# A helical minibinder on a NIPSNAP domain

A protein surface that mixes charged and nonpolar groups poses a problem of exchange: a binder must cover the nonpolar parts while repaying every polar group that it deprives of water. The NIPSNAP domain-containing protein from Paenibacillus offered such a surface, spread over helices, loops and strands, to a 93-residue minibinder. No binding was measured, and all structures and outcomes here came from computational prediction.

Target sequence: MCKVFVEYTIDQENRLTYLYYMQKIIKQTGLELFEGTDQPGLFIEIWSDVNYTDYESMKIERLNPIKGSVWESFEDMILGGLSKLHIWHFSNPHTE

Starting binder: SDEELKEIIEIVKELIEAKKNGEDEKKIRKLFRKLNSRMFRYFRRAYEREKEEEGEEEAEELVRIAYQKAFFPPDPEELEALLDFLEALRRAQ

Structure prediction before any mutation:
């Protein structure tokens, strides 16, 4: 089992716009979205069943979105811009 | 590549059928996630090709149309429109 974690802080002024925008993406994709209990505005996306090849594509898209893509607007919503977006791929630990 | 675009087209066809048949939301969401990943791989290359051939404005418009149809989808009728768009794109390349 594989998961991708995406972490960033949303500028407080953009919170409602961001959540409205993400609501549509969540409905479509089923990603899980969490906000830091002690860190308001810090969000983590959890994507299930994303293999490493797809993660590599996702990482590039999220950090350097194609002009016109739905991810382009995140530059303006993320505090500090896309350079402050962090993304990781995790899989079940192997015994071999 | 044409193989990547063919794969995207097949995923859209699966989505249309799944929505029409009222299939499980977990399956539909998985198909959308797969679609988004495959679209990114294809359209990153398509953007660069279109930019070189027709210019940056045309390349941006191509990507915007594709992503709007795929990420803010639609009832089955709009998925059919996405399919028509993708098949036209395939014939044009």
């Amino acid at each position: 089992m594989c998961k991708v974690f995406v972490e960033y802080t949303i500028d407080q002024e953009n919170r409602l716009t961001y959540l409205y925008y993400m609501q549509k993406i969540i409905k479509q994709t089923g990603l899980e979205l969490f906000e830091g209990t002690d860190q308001p505005g810090l969000f983590i996306e959890i994507w299930s069943d994303v293999n490493y090849t797809d993660y590599e594509s996702m990482k590039i898209e999220r950090l350097n979105p194609i002009k016109g893509s739905v991810w382009e607007s995140f530059e303006d919503m993320i505090l500090g811009g896309l350079s402050k977006l962090h993304i990781w791929h995790f899989s079940n630990p192997h015994t071999e | 590549s044409d193989e990547e675009l063919k794969e995207i087209i097949e995923i859209v066809k699966e989505l249309i059928e799944a929505k029409k048949n009222g299939e499980d939301e977990k399956k539909i969401r998985k198909l959308f996630r797969k679609l988004n990943s495959r679209m990114f791989r294809y359209f990153r290359r398509a953007y660069e090709r279109e930019k070189e051939e027709e210019g940056e404005e045309e390349a941006e418009e191509l990507v915007r149309i594709a992503y709007q149809k795929a990420f803010f989808p639609p009832d089955p009728e709009e998925l059919e429109a996405l399919l028509d768009f993708l098949e036209a794109l395939r014939r044009a390349q």

The binder faced the target with its second and third helices and the loop after them. Each trial changed the best design so far and was compared with it.

## The face of the second helix

The first trial combined F40H and R44Y. The binder's Phe40 lay against the target's Ser57, Ile60, Glu61 and Ile66, while its Arg44 touched Ile66 and hydrogen-bonded to the backbone of Asn64. Should both changes be made, the model predicted, recognition of the target would deteriorate. The variant could not be placed reliably. A nonpolar ring and a flexible hydrogen-bond donor had been replaced together, so neither could be blamed alone.

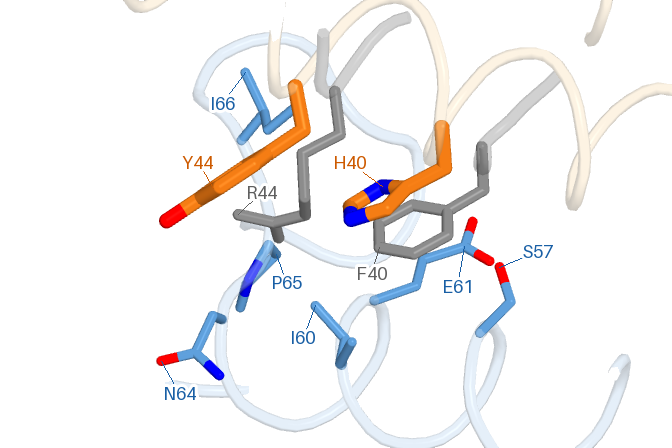
F40H and R44Y near the target's Ser57, Ile60, Glu61, Asn64 and Ile66, with old side chains in gray, new ones in orange and target residues in blue. In every panel, a dashed line is a polar contact in that particular model; the discussion ignores those that don't recur across predictions.

F43M replaced a ring in the same helix that only grazed the target's Ile66. Applied to this binder, it yielded a looser predicted complex, with no dependable binding geometry. So faint a contact hardly explained the loss, although the ring may have supported the binder's own fold.

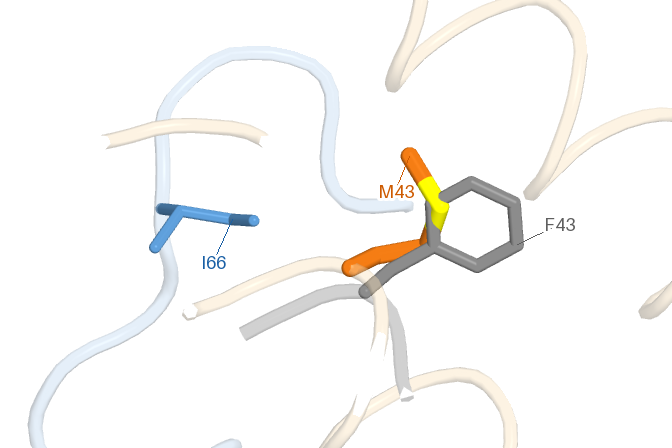
F43M beside the target's Ile66.

F32R altered a phenylalanine, earlier in the helix, that rested on the target's Gln28. Bearing this substitution, the binder was predicted to bind less strongly, and its position became uncertain. A flexible, charged chain was probably a poor substitute for a flat ring against the glutamine.

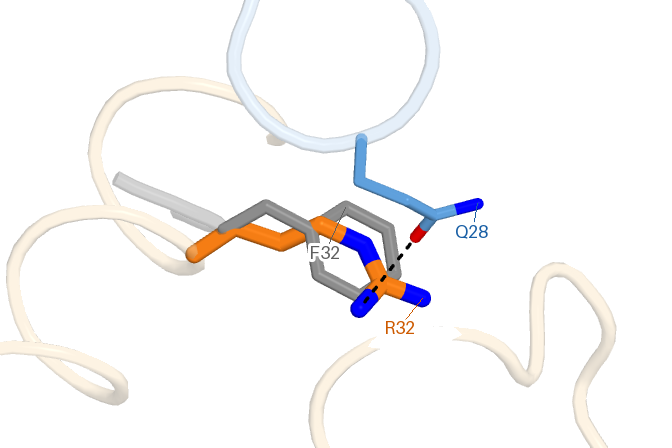
F32R beside the target's Gln28.

Y47H changed a tyrosine, late in the helix, that covered the target's Ile66. For predicted binding, it was detrimental. No clear arrangement of the complex emerged, perhaps because the smaller, more polar histidine shielded the isoleucine less well. The starting binder remained the best design so far.

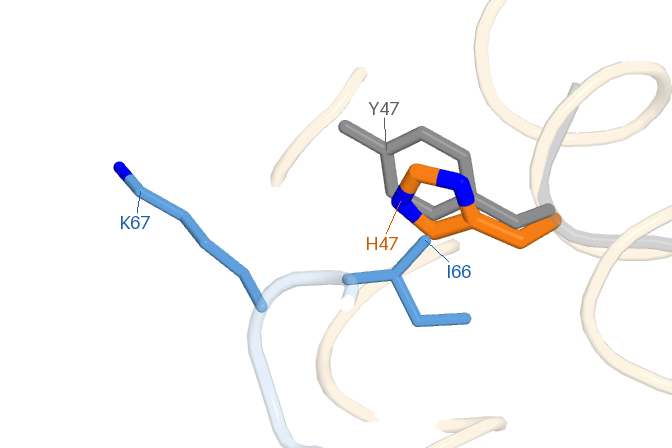
Y47H near the target's Ile66 and Lys67.

## Near the target's Lys24 and Asp54

F72D changed a residue in the binder's loop that touched the target's Lys24 and Val70. Our calculations indicated that it favored complex formation, and it was carried forward. The aspartate left Val70 but formed a salt bridge with Lys24, plausibly suiting the charged partner better than a ring had.

The interface also shifted elsewhere. The binder's Asn36 gained hydrogen bonds to the target's Glu61 and Trp71, while its Arg44 and Ala70 lost their hydrogen bonds and its Phe71 left Trp71. The benefit therefore need not have come from the salt bridge alone.

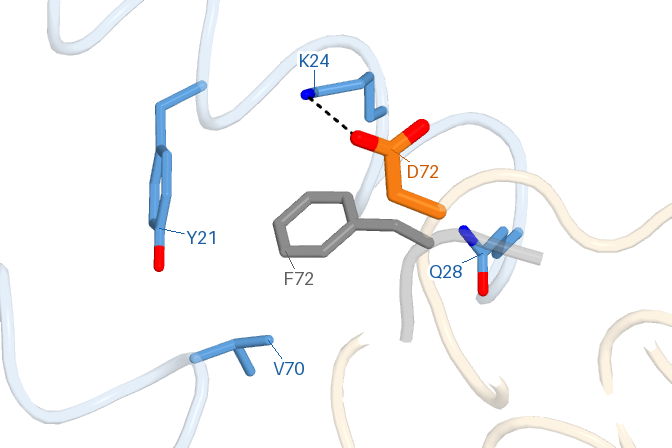
F72D among the target's Tyr21, Lys24, Gln28 and Val70.

R41D reversed the charge of a second-helix arginine that formed a salt bridge with the target's Asp54 and a hydrogen bond with Ser57. It seemed to diminish predicted affinity. The aspartate made no lasting contact, the binder's Ser37 lost its hydrogen bond to Asp54, and its Phe40 left Ser57. Repulsion from Asp54 probably compounded the loss of the arginine's interactions.

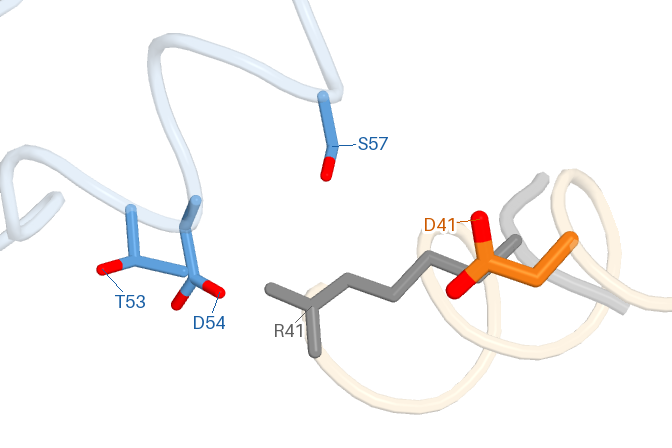
R41D opposite the target's Thr53, Asp54 and Ser57.

## Along the target's Ile60 to Val70 stretch

F40L replaced the ring lying on the target's Ser57, Ile60, Glu61 and Ile66 with a branched chain. Should this change be made, recognition was expected to deteriorate sharply. The model could not settle on a complex. Since both residues were nonpolar, shape was the likelier difficulty.

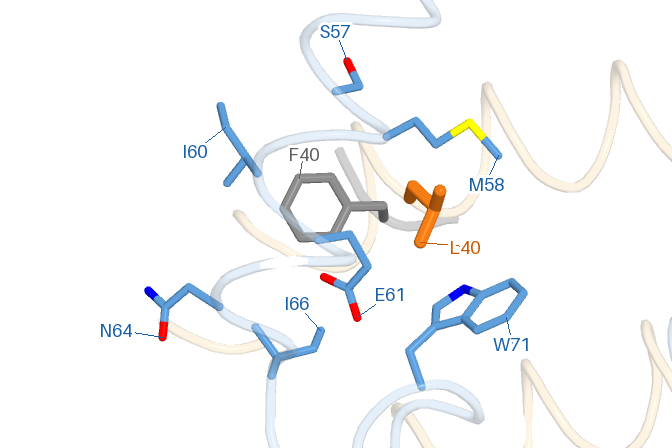
F40L near the target's Ser57, Ile60, Glu61 and Ile66.

R64S and A70T were tried together in the third helix, where Arg64 touched the target's Gly68 and Ala70 by then had no persistent partner. The pair yielded a much looser binder in the prediction, with no trustworthy placement. Serine may have been too short to reach Gly68, or the branched threonine may have strained the helix, but the trial could not separate these possibilities.

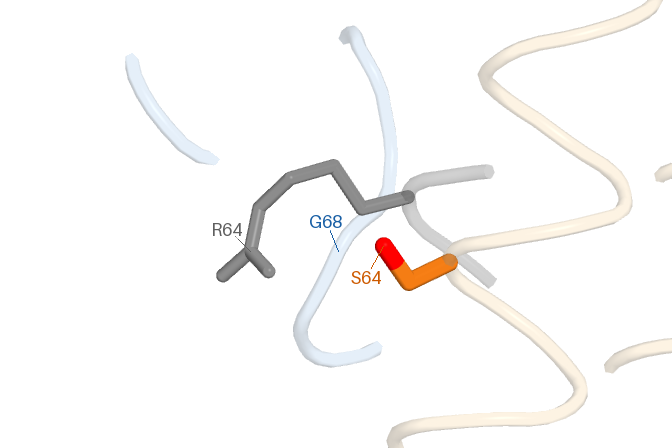
R64S beside the target's Gly68.

Y47V and F71V replaced aromatic residues on both contact helices. Tyr47 covered the target's Ile66 and Lys67, while Phe71 lay on Gln28 and Val70 and hydrogen-bonded to Gln28 through its backbone. Bearing both substitutions, the binder was predicted to bind far less strongly, and its orientation was unresolved. Valine presumably lacked the rings' reach, though the share of each change was unknown.

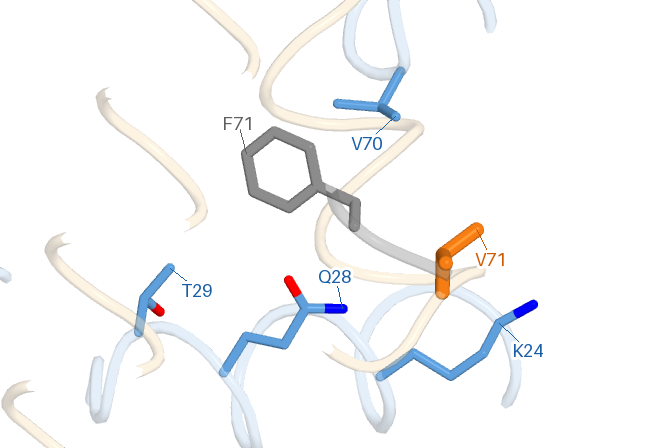
F71V, overlaid on the earlier design's pose, near the target's Lys24, Gln28, Thr29 and Val70.

F40A reduced the ring against the target's Ser57, Ile60, Glu61 and Ile66 to a methyl group. For predicted binding, it was strongly beneficial, and it joined F72D in the best design so far. Alanine touched only Glu61, but the binder's Arg44 now reached the target's Ile60 and its Asn36 reached Trp47. The binder's Ser37 moved its hydrogen bond to the backbone of Asp54, while its Asn36 and Tyr67 lost theirs to Glu61.

Removing the ring probably let neighboring residues settle onto the target. Leucine may have offered neither that room nor the flat face of phenylalanine, so size alone did not order the results.

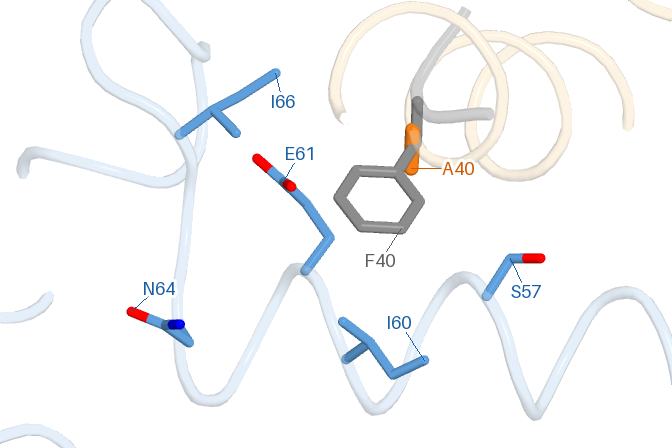
F40A near the target's Ser57, Ile60, Glu61 and Ile66.

## Around the target's Gln28 and Thr29

F32Y added a hydroxyl to the second-helix ring that now rested on the target's Gln28 and Thr29. Our calculations indicated that it was roughly neutral toward complex formation, and it was not kept. Tyrosine touched the same residues, which suggested, given the earlier arginine result, that the ring was the useful feature.

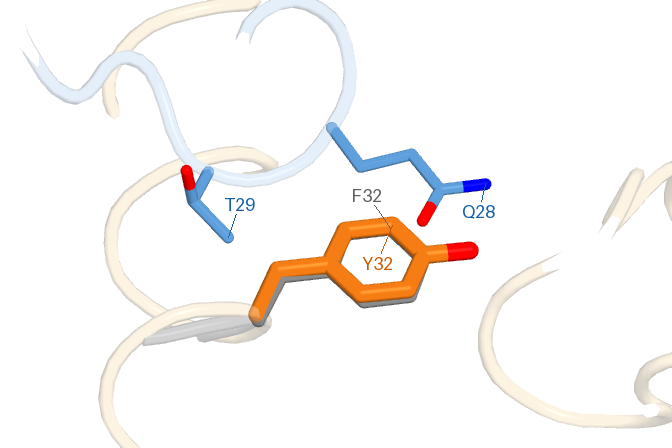
F32Y against the target's Gln28 and Thr29.

R29Y and P74E came together. Arg29, in the second helix, touched the target's Thr29 and Gly30 and hydrogen-bonded to the backbone of Lys27, while Pro74, in the loop, touched Gln28. The pair seemed to enhance predicted affinity, and both were carried forward.

Tyrosine gave up the hydrogen bond but spread across Gln28, Thr29 and Gly30, whereas the glutamate found no regular partner. The binder's Lys30, Arg33 and Phe71 gained contacts with the target's Asp49, Val50 and Gln28, respectively. Broader coverage by the ring was a plausible cause, but neither change was tested alone.

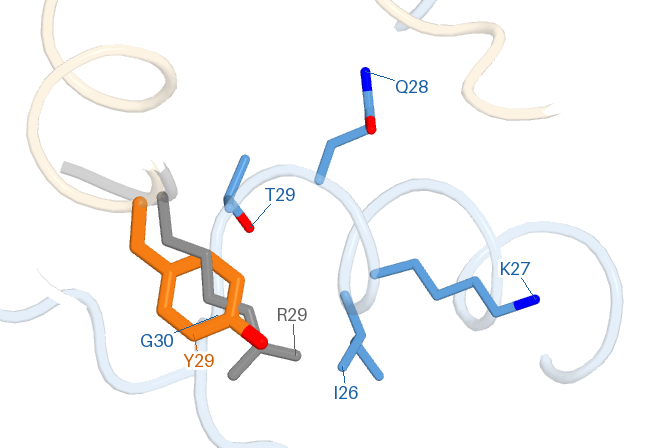
R29Y along the target's Lys27, Gln28, Thr29 and Gly30.

F71V was next tried singly, at the third-helix ring spanning the target's Gln28 and Val70. Should it be made, the model predicted, recognition would deteriorate greatly. Valine retained only Val70, and the binder's Asn36 lost its hold on the target's Trp47 and Trp71. The ring apparently bridged separate parts of the site and helped to seat the neighboring helix.

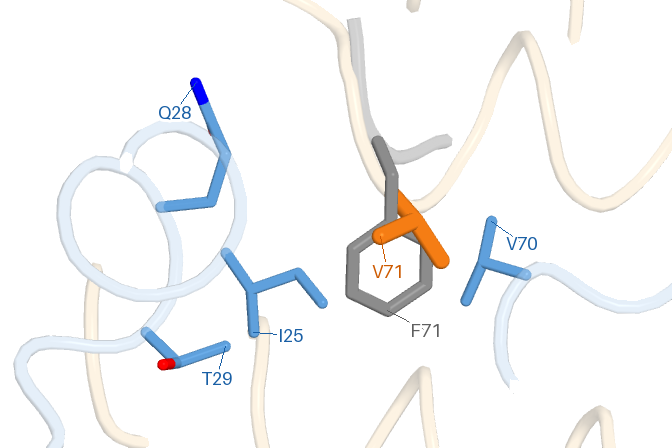
F71V near the target's Ile25, Gln28, Thr29 and Val70.

## Across both contact helices

F43V and E60W were combined. Phe43, in the second helix, brushed the target's Ile66, while Glu60, in the third, lay against Lys67 and near the like-charged Glu72. Together they yielded a far looser predicted binder that could not be positioned with confidence. Any relief of charge repulsion was apparently outweighed, whether by the bulk of tryptophan, the lost attraction to Lys67 or the removal of Phe43.

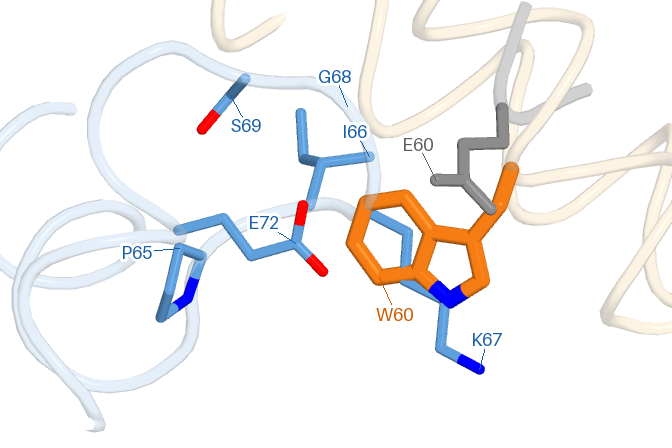
E60W, overlaid on the earlier design's pose, near the target's Ile66, Lys67 and Glu72.

R41K changed an arginine that by now only skimmed the target's Thr53 and Ser57. Bearing this substitution, the binder was expected to bind less strongly. Lysine just reached Ser57, and such light contacts did not explain the difference. With both aspartate and lysine disfavored, positive charge alone appeared insufficient here.

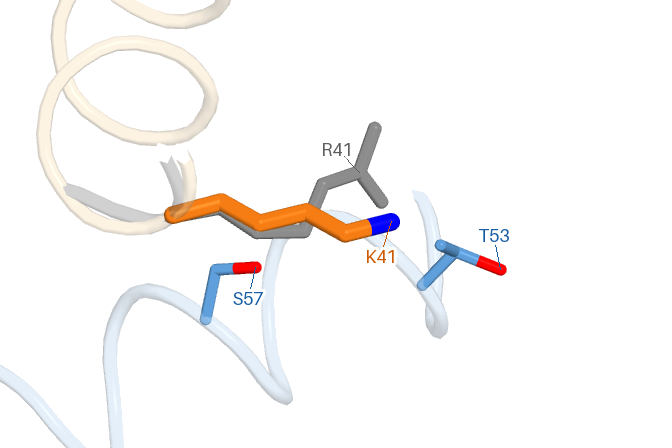
R41K near the target's Thr53 and Ser57.

F32Y was tried again on the updated design, where Phe32 still lay on the target's Gln28 and Thr29. For predicted binding, it was again about neutral and was not kept. The contacts stayed the same, so the hydroxyl seemed to add nothing.

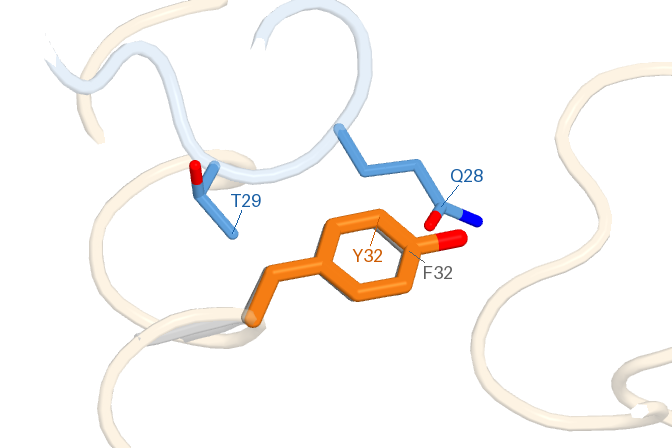
F32Y beside the target's Gln28 and Thr29.

V63A trimmed a third-helix valine that fitted against the target's Ile66, Gly68 and Ser69. Our calculations indicated that it strongly disfavored complex formation, and no reliable complex was found. Alanine probably left a gap against this loop.

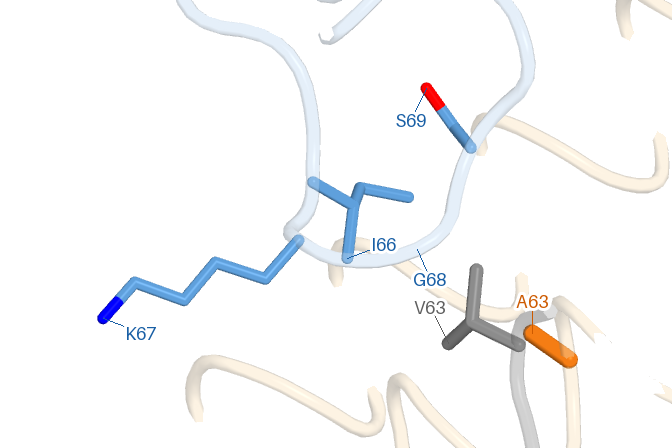
V63A, overlaid on the earlier design's pose, near the target's Ile66, Lys67, Gly68 and Ser69.

## The whole interface

The best design overall carried R29Y, F40A, F72D and P74E. It was predicted to bind far better than the starting binder, with a confidently modelled interface.

Final binder: SDEELKEIIEIVKELIEAKKNGEDEKKIYKLFRKLNSRMARYFRRAYEREKEEEGEEEAEELVRIAYQKAFDPEDPEELEALLDFLEALRRAQ

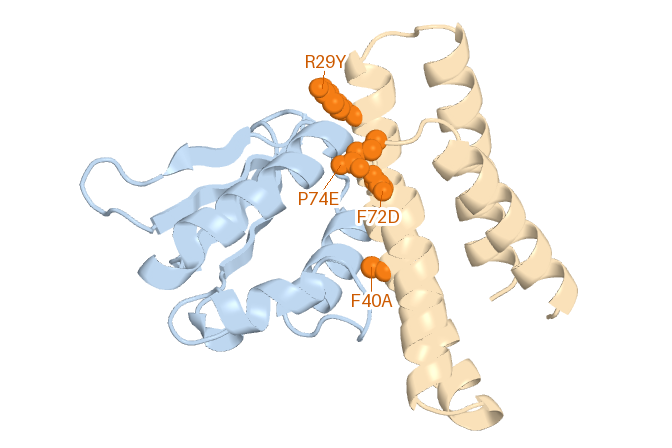
The final complex, with the target in pale blue, the binder in pale orange and the side chains that differ from the start as orange spheres.

The predictions favored aromatic cover around the target's Gln28 and Thr29, from phenylalanine or tyrosine at binder position 32, Phe71 and possibly Tyr29. Along the target's Ile66 to Ser69 loop, they favored the binder's Tyr47 and Val63, with Phe43 nearby. At binder position 40 they preferred alanine, leaving the binder's Arg44 to touch the target's Ile60 and pair with Glu61.

Polar groups completed the modelled interface: the binder's Arg33 bonded to the target's backbone, its Asn36 to Trp71, its Arg38 to Asp54 and its Glu56 to Lys67. Arginine was preferred at binder position 41 and aspartate at 72, although the latter's salt bridge was not among the final contacts. The predictions argued against leucine at binder position 40, arginine at 32, aspartate or lysine at 41, and smaller side chains at 43, 47, 63 and 71.